User: The target is a host attachment protein from Alphaproteobacteria.

Target sequence: MTTGPDREMWIVAADGGKALIYRNNGFDDLPDLRLVDAEDENVPPNREIFTDKPGRRADDGHGYSAMEQDDAHQREEERFLKDLAERLSDAAYKKKIERLIIFAPDRALGILRDNLDHAEPITEHMVNVDVVNEPADKLTARVKTVLAKG

Starting nanobody, numbered sequentially: QVQLQESGGGLVQAGGSLRLSCTVSGRSISRHAFGWFRQAAGKGREFVAAMRWSSGSTYHTDSVKGRFTISKDSAKNTMYLQMNSLKPEDTAVYYCAHILLLLALGDEEYVSNWGQGTQVTVSS

In silico complex, binder last:
Amino acid sequence: MTTGPDREMWIVAADGGKALIYRNNGFDDLPDLRLVDAEDENVPPNREIFTDKPGRRADDGHGYSAMEQDDAHQREEERFLKDLAERLSDAAYKKKIERLIIFAPDRALGILRDNLDHAEPITEHMVNVDVVNEPADKLTARVKTVLAKG
Amino acid sequence: QVQLQESGGGLVQAGGSLRLSCTVSGRSISRHAFGWFRQAAGKGREFVAAMRWSSGSTYHTDSVKGRFTISKDSAKNTMYLQMNSLKPEDTAVYYCAHILLLLALGDEEYVSNWGQGTQVTVSS
Repeated sequence: MTTGPDREMWIVAADGGKALIYRNNGFDDLPDLRLVDAEDENVPPNREIFTDKPGRRADDGHGYSAMEQDDAHQREEERFLKDLAERLSDAAYKKKIERLIIFAPDRALGILRDNLDHAEPITEHMVNVDVVNEPADKLTARVKTVLAKG
Repeated sequence: QVQLQESGGGLVQAGGSLRLSCTVSGRSISRHAFGWFRQAAGKGREFVAAMRWSSGSTYHTDSVKGRFTISKDSAKNTMYLQMNSLKPEDTAVYYCAHILLLLALGDEEYVSNWGQGTQVTVSS
């Protein structure tokens, strides 16, 4: 039996600082992933974040502790993932996606799961793995395996 | 929902310059993507340029590279399209767009909201 996506399918690979969205232009048994969105929170738009390790004074009169930097990074990661989930929810609400598969490490999956809203009913698989840096052909093989389970 | 309002269109001589503005309102925009499409008379809308607000990453269609520059002013929640070396074939209604998938450039299906449009006319 040959199966394929009759409906718009997106594949999301994310962690706490990077998200890639692929559209599947192929079938369930022969996926064809095209990169359609990419965001990397760790690339500052116009400013270094806490990146200058030797001079850790980020401003002229205020120093940051290592614990304050860790808290700031966790809040940024949470906001990044909540924003991602909200964009997926909006797209699902507007019927721009009909099938969704998410690959992310455990903490990121937890945040996404809690915030998917309108995208939650169309999420077919949530896979606990960090694959944001994998080449598209390797991710395609993972998608094929996941869709075969069905 | 994000609301979009264009301004800055007009009549300009070939070789001239014009700057379009798009004021964005309605919600937090920092992780969102925005861009410009244009529609010449009798044609479909075509992609011109786009950016991710947070990273400043930009994309331009080949026919405008080197001539058009997309930018932003975060304090004013305003995106700009600086158009230099204008040609008669740039004549179109220009639309500001809220883009769901930045790398699916040219696919208006992945635009979630549009501005009202502003006319740019380039005379020979």

Advisor: Every structure and every gain, loss or tie described here is computed, not measured.

User: What does S55→D do to the nanobody?

Advisor: S55, in CDR2, has no steady contact with the target. The variant is a poorer predicted binder, so the starting design remains the running best. It cannot be placed confidently on the target, and the contacts do not explain why.

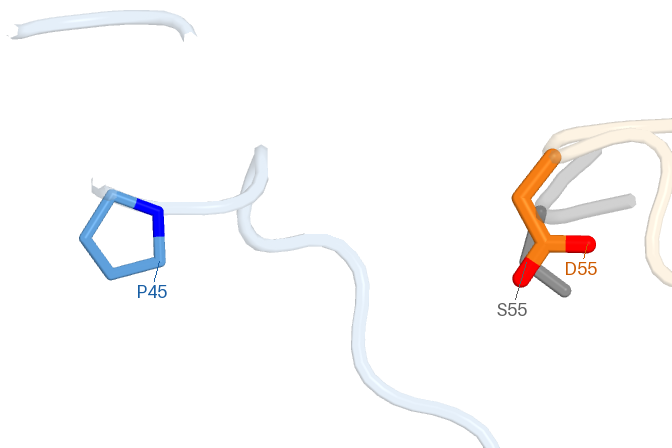
S55→D near target P45, with the old side chain gray, the new one orange and target residues blue. Dashes in these pictures mark polar contacts in a single prediction; the description keeps to bonds found in a majority of the models.

User: What about L100→F?

Advisor: L100, in CDR3, rests against target K96. The edit is predicted to be very harmful. No reliable pose emerges, perhaps because a rigid aromatic ring does not fit where leucine does.

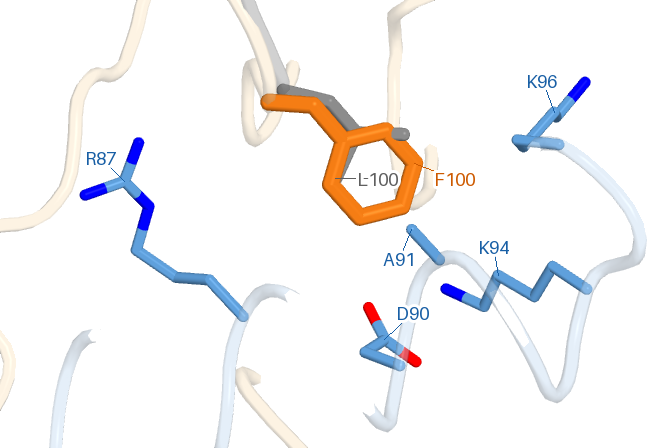
L100→F among target R87, D90, A91, K94 and K96.

User: And R31→L?

Advisor: R31, in CDR1, forms salt bridges with target E41 and D83, lies against F80 and D83, and sits near the like-charged R79. This variant is inferior by the score. Leucine touches target E39, F80 and D83 but cannot pair with their acidic groups, and binder R27 loses its bridge to target D90. The lost charge pairs may outweigh any relief from repulsion.

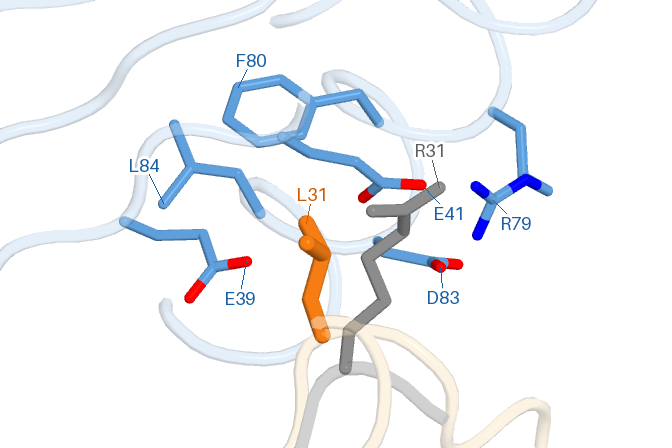
R31→L with target E39, E41, R79, F80 and D83.

User: How does L102→Q fare?

Advisor: L102, in CDR3, hydrogen-bonds through its backbone to target D37. The variant is expected to be a weaker binder. Its placement is uncertain, and since glutamine could make the same backbone bond, that contact offers no explanation.

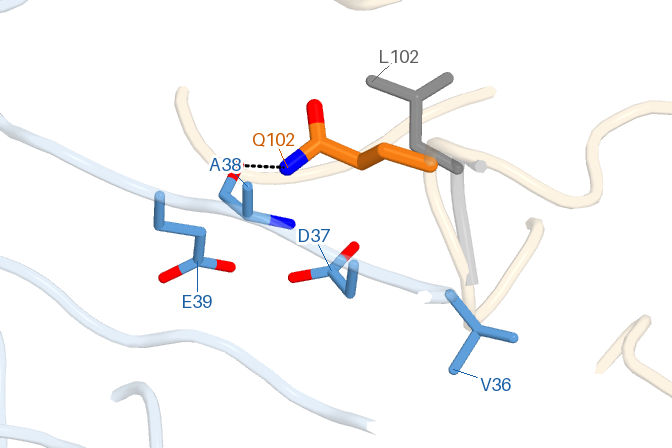
L102→Q beside target V36, D37, A38 and E39.

User: What happens with L101→I?

Advisor: L101, in CDR3, nestles against a hydrophobic patch formed by target W10, I21 and V36. The result is a far poorer predicted binder, with no dependable pose. Isoleucine is also hydrophobic but branches closer to the backbone, which suggests that shape matters here.

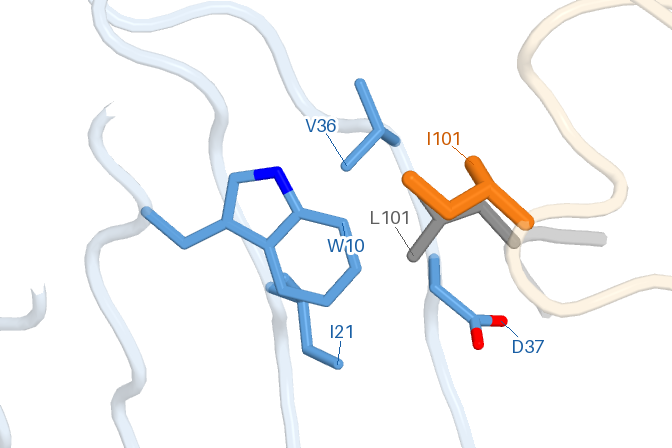
L101→I with target W10, I21, V36 and D37.

User: And S112→D?

Advisor: S112, late in CDR3, lies against target K94. The edit is predicted to be harmless but brings no gain and is not kept. Aspartate retains the contact and adds a salt bridge to K94, while binder Y110 loses its packing against target W10. The two effects may cancel.

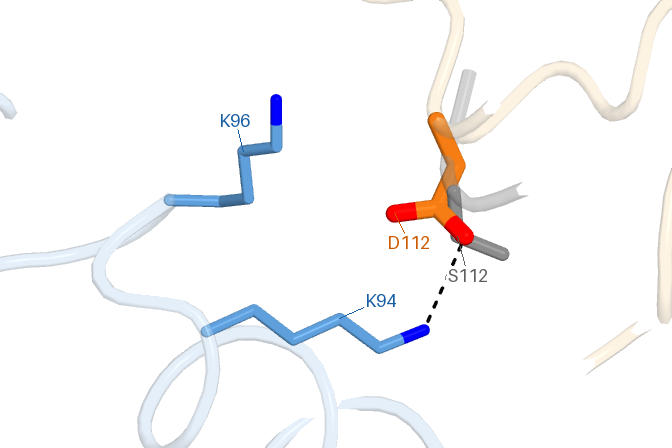
S112→D beside target K94 and K96.

User: What about R27→G/S54→L/Y110→F/S112→G?

Advisor: R27, in CDR1, bridges to target E86 and D90, and S54, in CDR2, hydrogen-bonds to target E39. In CDR3, Y110 hydrogen-bonds to target E8 and R23 and packs against both and W10, while S112 touches target K94. The combination is far inferior by the score and has no trustworthy pose. Removing so many polar groups probably costs the bonds they make, but no single edit can be blamed.

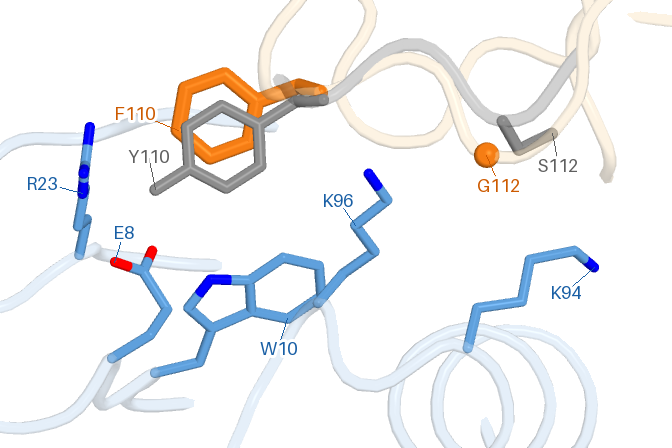
Y110→F/S112→G with target E8, W10, R23, K94 and K96.

User: What does L103→D do?

Advisor: L103, in CDR3, lies along the target strand at L35, V36 and D37, with a backbone-to-backbone hydrogen bond to V36. The variant is expected to be a much weaker binder, and its position on the target is unresolved. Aspartate plausibly gives up hydrophobic packing while bringing a negative charge close to target D37.

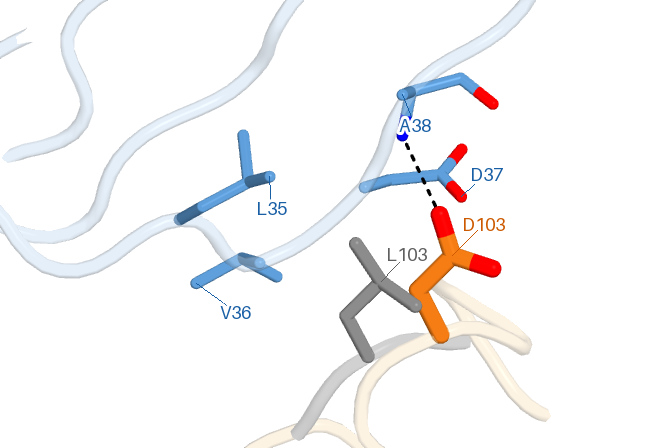
L103→D along target L35, V36, D37 and A38.

User: How about R31→Q/R52→W/S54→F/L103→M?

Advisor: R31 pairs with target E41 and D83, and R52, in CDR2, pairs with target D37 near the like-charged R87. S54 bonds to target E39, and L103 covers the target strand around V36. Together the edits are predicted to be very harmful. No convincing complex emerges; lost salt bridges and added bulk are possible causes that cannot be separated here.

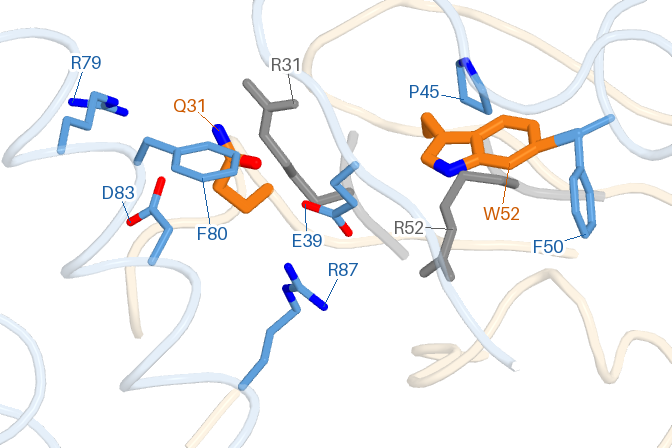
R31→Q/R52→W with target E39, R79, F80, D83 and R87.

User: And W53→K?

Advisor: W53, in CDR2, makes no consistent target contact. The variant is a better predicted binder and becomes the running best. Lysine forms a salt bridge with target E41, probably suiting this acidic area better than tryptophan does.

Other contacts shift as well. Binder H32 now touches and hydrogen-bonds to target E86, and binder H98 meets target D90. Meanwhile binder R27 loses its bridge to target E86, and binder R31 lets go of target E41 and F80.

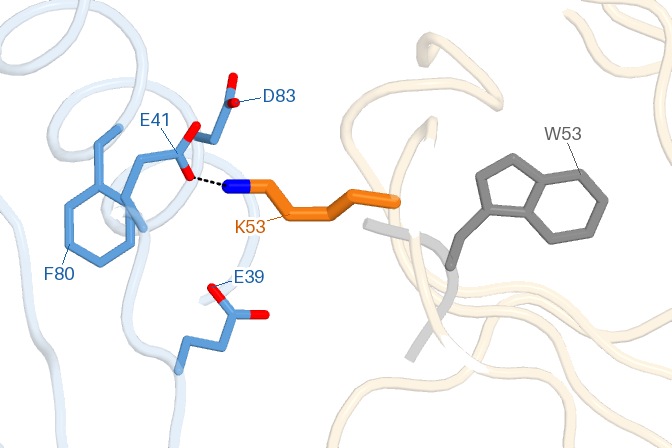
W53→K with target E39, E41, F80 and D83.

User: What does E109→Q do on that background?

Advisor: E109, in CDR3, hydrogen-bonds through its backbone to target K96. The edit is predicted to be helpful and joins W53→K in the running best. Glutamine keeps the same bond, so the contacts do not explain the gain. Removing a negative charge near target E8 is one possibility.

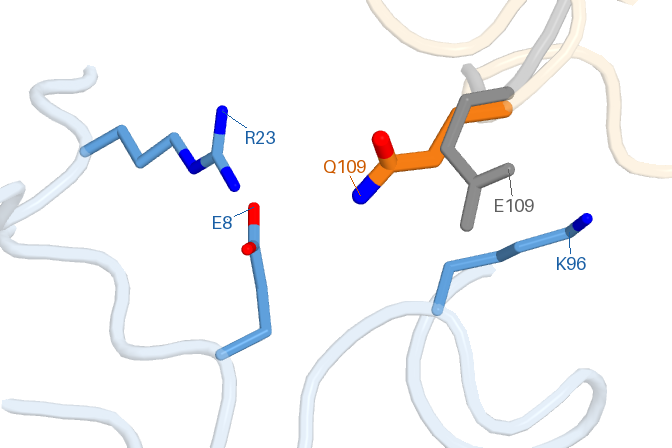
E109→Q with target E8, R23 and K96.

User: What about K53→V?

Advisor: K53 pairs with target E41. By the score, the variant is far inferior to the running best. Valine finds no lasting contact, and binder H98 loses touch with target D90. Binder R52 gains salt bridges to target D37 and E39, but these apparently cannot replace a positive charge at position 53.

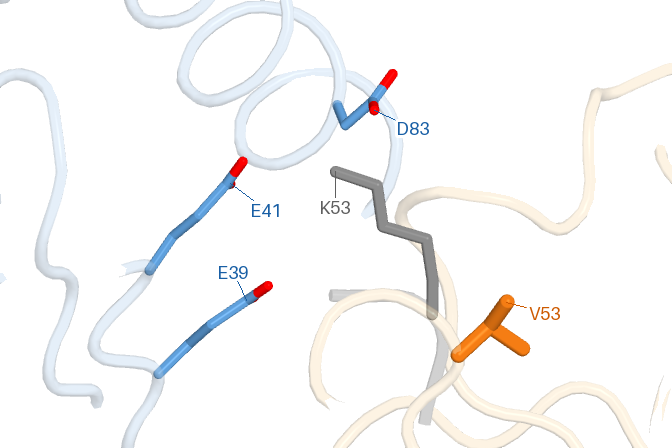
K53→V with target E39, E41 and D83.

User: And R27→S/S54→F/Y110→L/S112→N?

Advisor: R27 now rests against target E86 and bridges to D90, while Y110 bonds to target E8 and R23 and leans on W10. S54 only grazes target E41, as S112 does target K94 and K96. This is a much poorer predicted binder, with no reliable placement. Losing R27 and Y110 seems the likeliest cause, though neither edit is isolated.

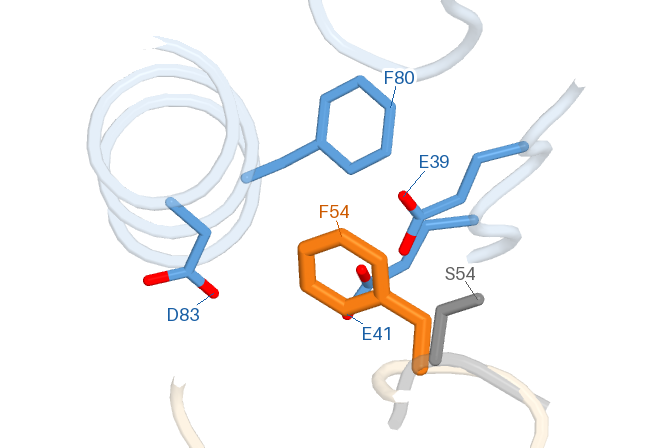
S54→F, overlaid on the earlier design's pose, with target E39, E41, F80 and D83.

User: How does R27→E/L103→V fare?

Advisor: R27 contacts target E86 and D90, and L103 lies against target L35, V36 and D37. The pair is predicted to be very harmful and leaves the pose uncertain. Glutamate may be repelled by the acidic helix, and valine may be too short or wrongly branched for the strand. Either or both could be responsible.

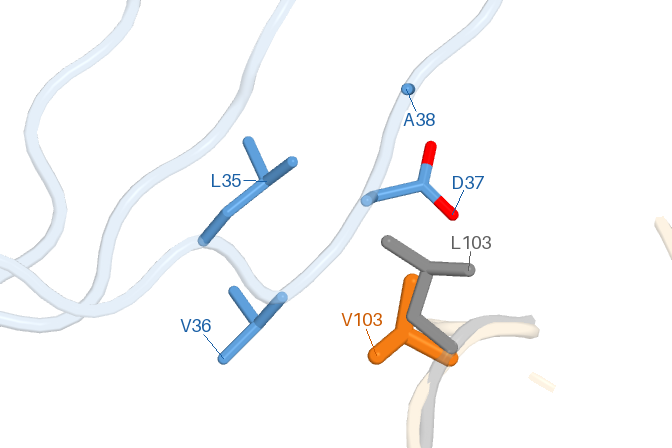
L103→V, overlaid on the earlier design's pose, with target L35, V36, D37 and A38.

User: What happens with R52→L/L102→G?

Advisor: R52 at this stage hydrogen-bonds to the backbone of target A38, and the L102 backbone bonds to target D37. The variant is expected to be a stronger binder, and both edits enter the running best. L52 has no steady target partner, G102 keeps the backbone bond, and binder L100 gains contact with target W10. Neither old side chain appears essential, but which edit brings the gain is unclear.

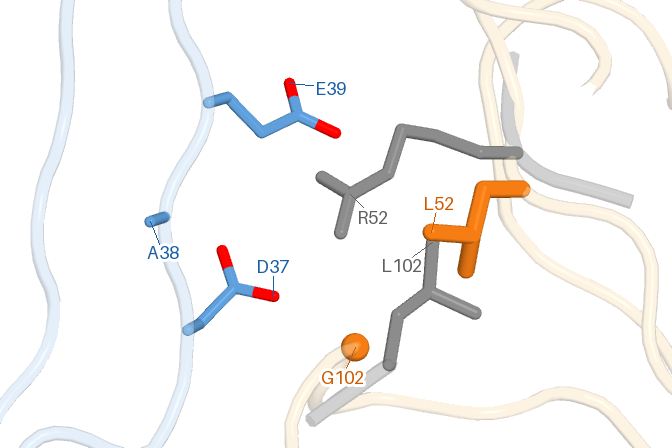
R52→L/L102→G with target D37, A38 and E39.

User: And S55→D/H98→Y/G102→H/S112→D?

Advisor: S55 still has no stable contact, and H98, in CDR3, rests against target D90. The G102 backbone bonds to target D37, and S112 just brushes target K94 and K96. This variant is superior by the score and becomes the running best.

Y98 keeps the packing against target D90 and adds a hydrogen bond to it. H102 retains the backbone bond, adds a side-chain bond to target D37, and packs against D37 and E39. D112 makes a salt bridge and a backbone hydrogen bond to target K94, while D55 finds no steady partner. Binder H32 trades packing against target R87 for D83, and binder L100 leaves target W10. The new polar bonds plausibly explain the gain, though no one edit can take the credit.

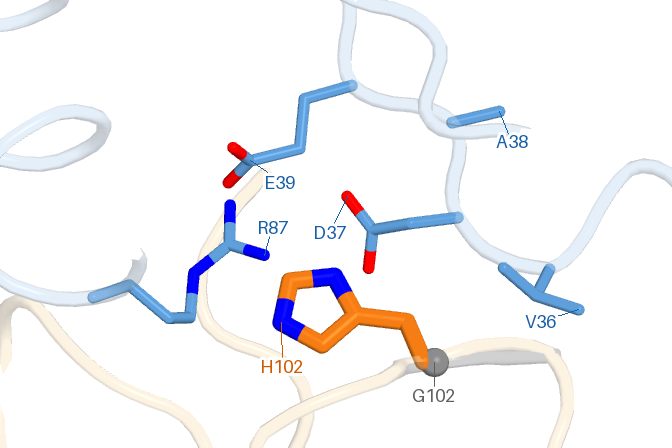
G102→H with target V36, D37, A38, E39 and R87.

User: What does R31→A do?

Advisor: R31 now bridges to target D83 and lies against both D83 and the like-charged R79. The variant is about level by the score, so the running best keeps arginine. Alanine only skims target D83. The contrast with R31→L may reflect the smaller side chain, or the fact that binder K53 now pairs with the nearby acids.

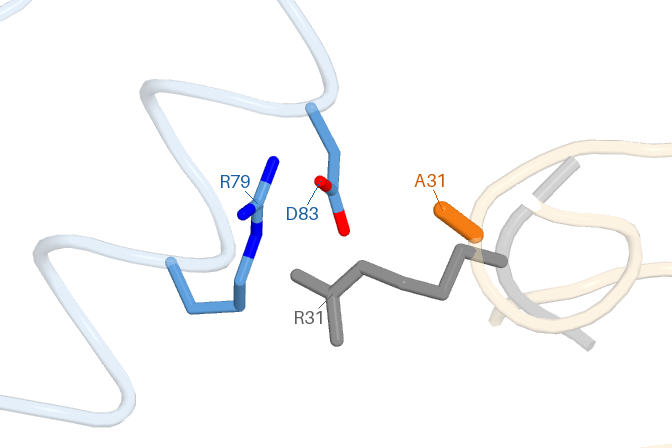
R31→A beside target R79 and D83.

User: What about K53→L/L103→I?

Advisor: K53 now forms salt bridges with target E39, E41 and D83. L103 packs along target L35, V36 and D37 and shares a backbone hydrogen bond with V36. The variant is expected to be a far weaker binder and is not kept. It has no dependable pose; the lost charge, the altered branching or both may be the reason.

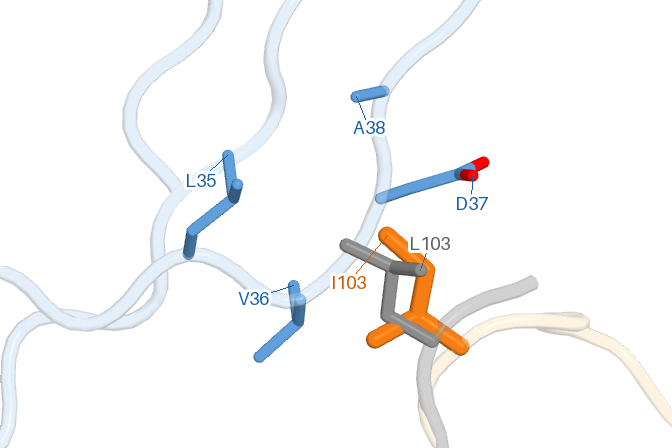
L103→I along target L35, V36, D37 and A38.

User: Which design comes out best overall?

Advisor: The one carrying R52→L/W53→K/S55→D/H98→Y/L102→H/E109→Q/S112→D. It is a far better predicted binder than the start, and its interface is modelled with confidence.

Its sequence: QVQLQESGGGLVQAGGSLRLSCTVSGRSISRHAFGWFRQAAGKGREFVAAMLKSDGSTYHTDSVKGRFTISKDSAKNTMYLQMNSLKPEDTAVYYCAYILLHLALGDEQYVDNWGQGTQVTVSS

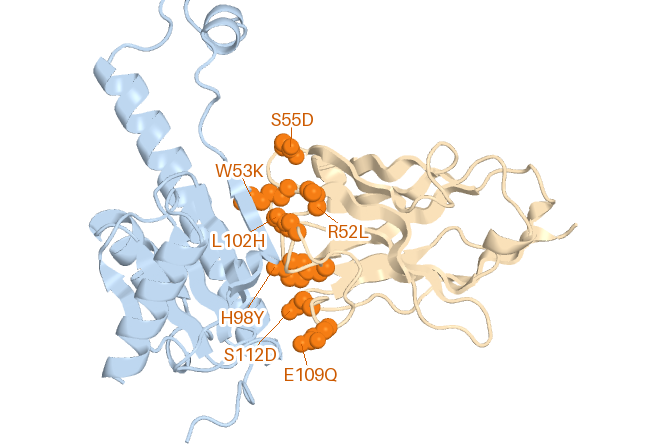
The final complex, with the target pale blue, the binder pale orange and side chains that differ from the start as orange spheres.

User: What does this target want from a binder?

Advisor: The predictions favor a hydrophobic CDR3 core of a particular shape: L100 against target A91 and K96, L101 on target W10, I21 and V36, and L103 along the target strand from L35 to D37. They disfavor phenylalanine at 100, isoleucine at 101 and aspartate at 103. Other replacements at 103 also fare badly, though always alongside further edits.

Around that core they favor complementary charges, most clearly lysine at 53 facing target E39, E41 and D83, where valine is much poorer. Neutral glutamine is preferred to glutamate at 109. Binder R27, by target E86 and D90, and binder Y110, by target E8, W10 and R23, look worth keeping, although the evidence comes from combined edits. Binder Y98, H102 and D112 are favored as part of a group, bonding to target D90, D37 and K94 respectively.

Once K53 is present, the binder's arginines at 31 and 52 appear replaceable. The predictions chiefly advise against reshaping the leucines at 100, 101 and 103, removing the charge at 53, or stripping several polar contacts at once.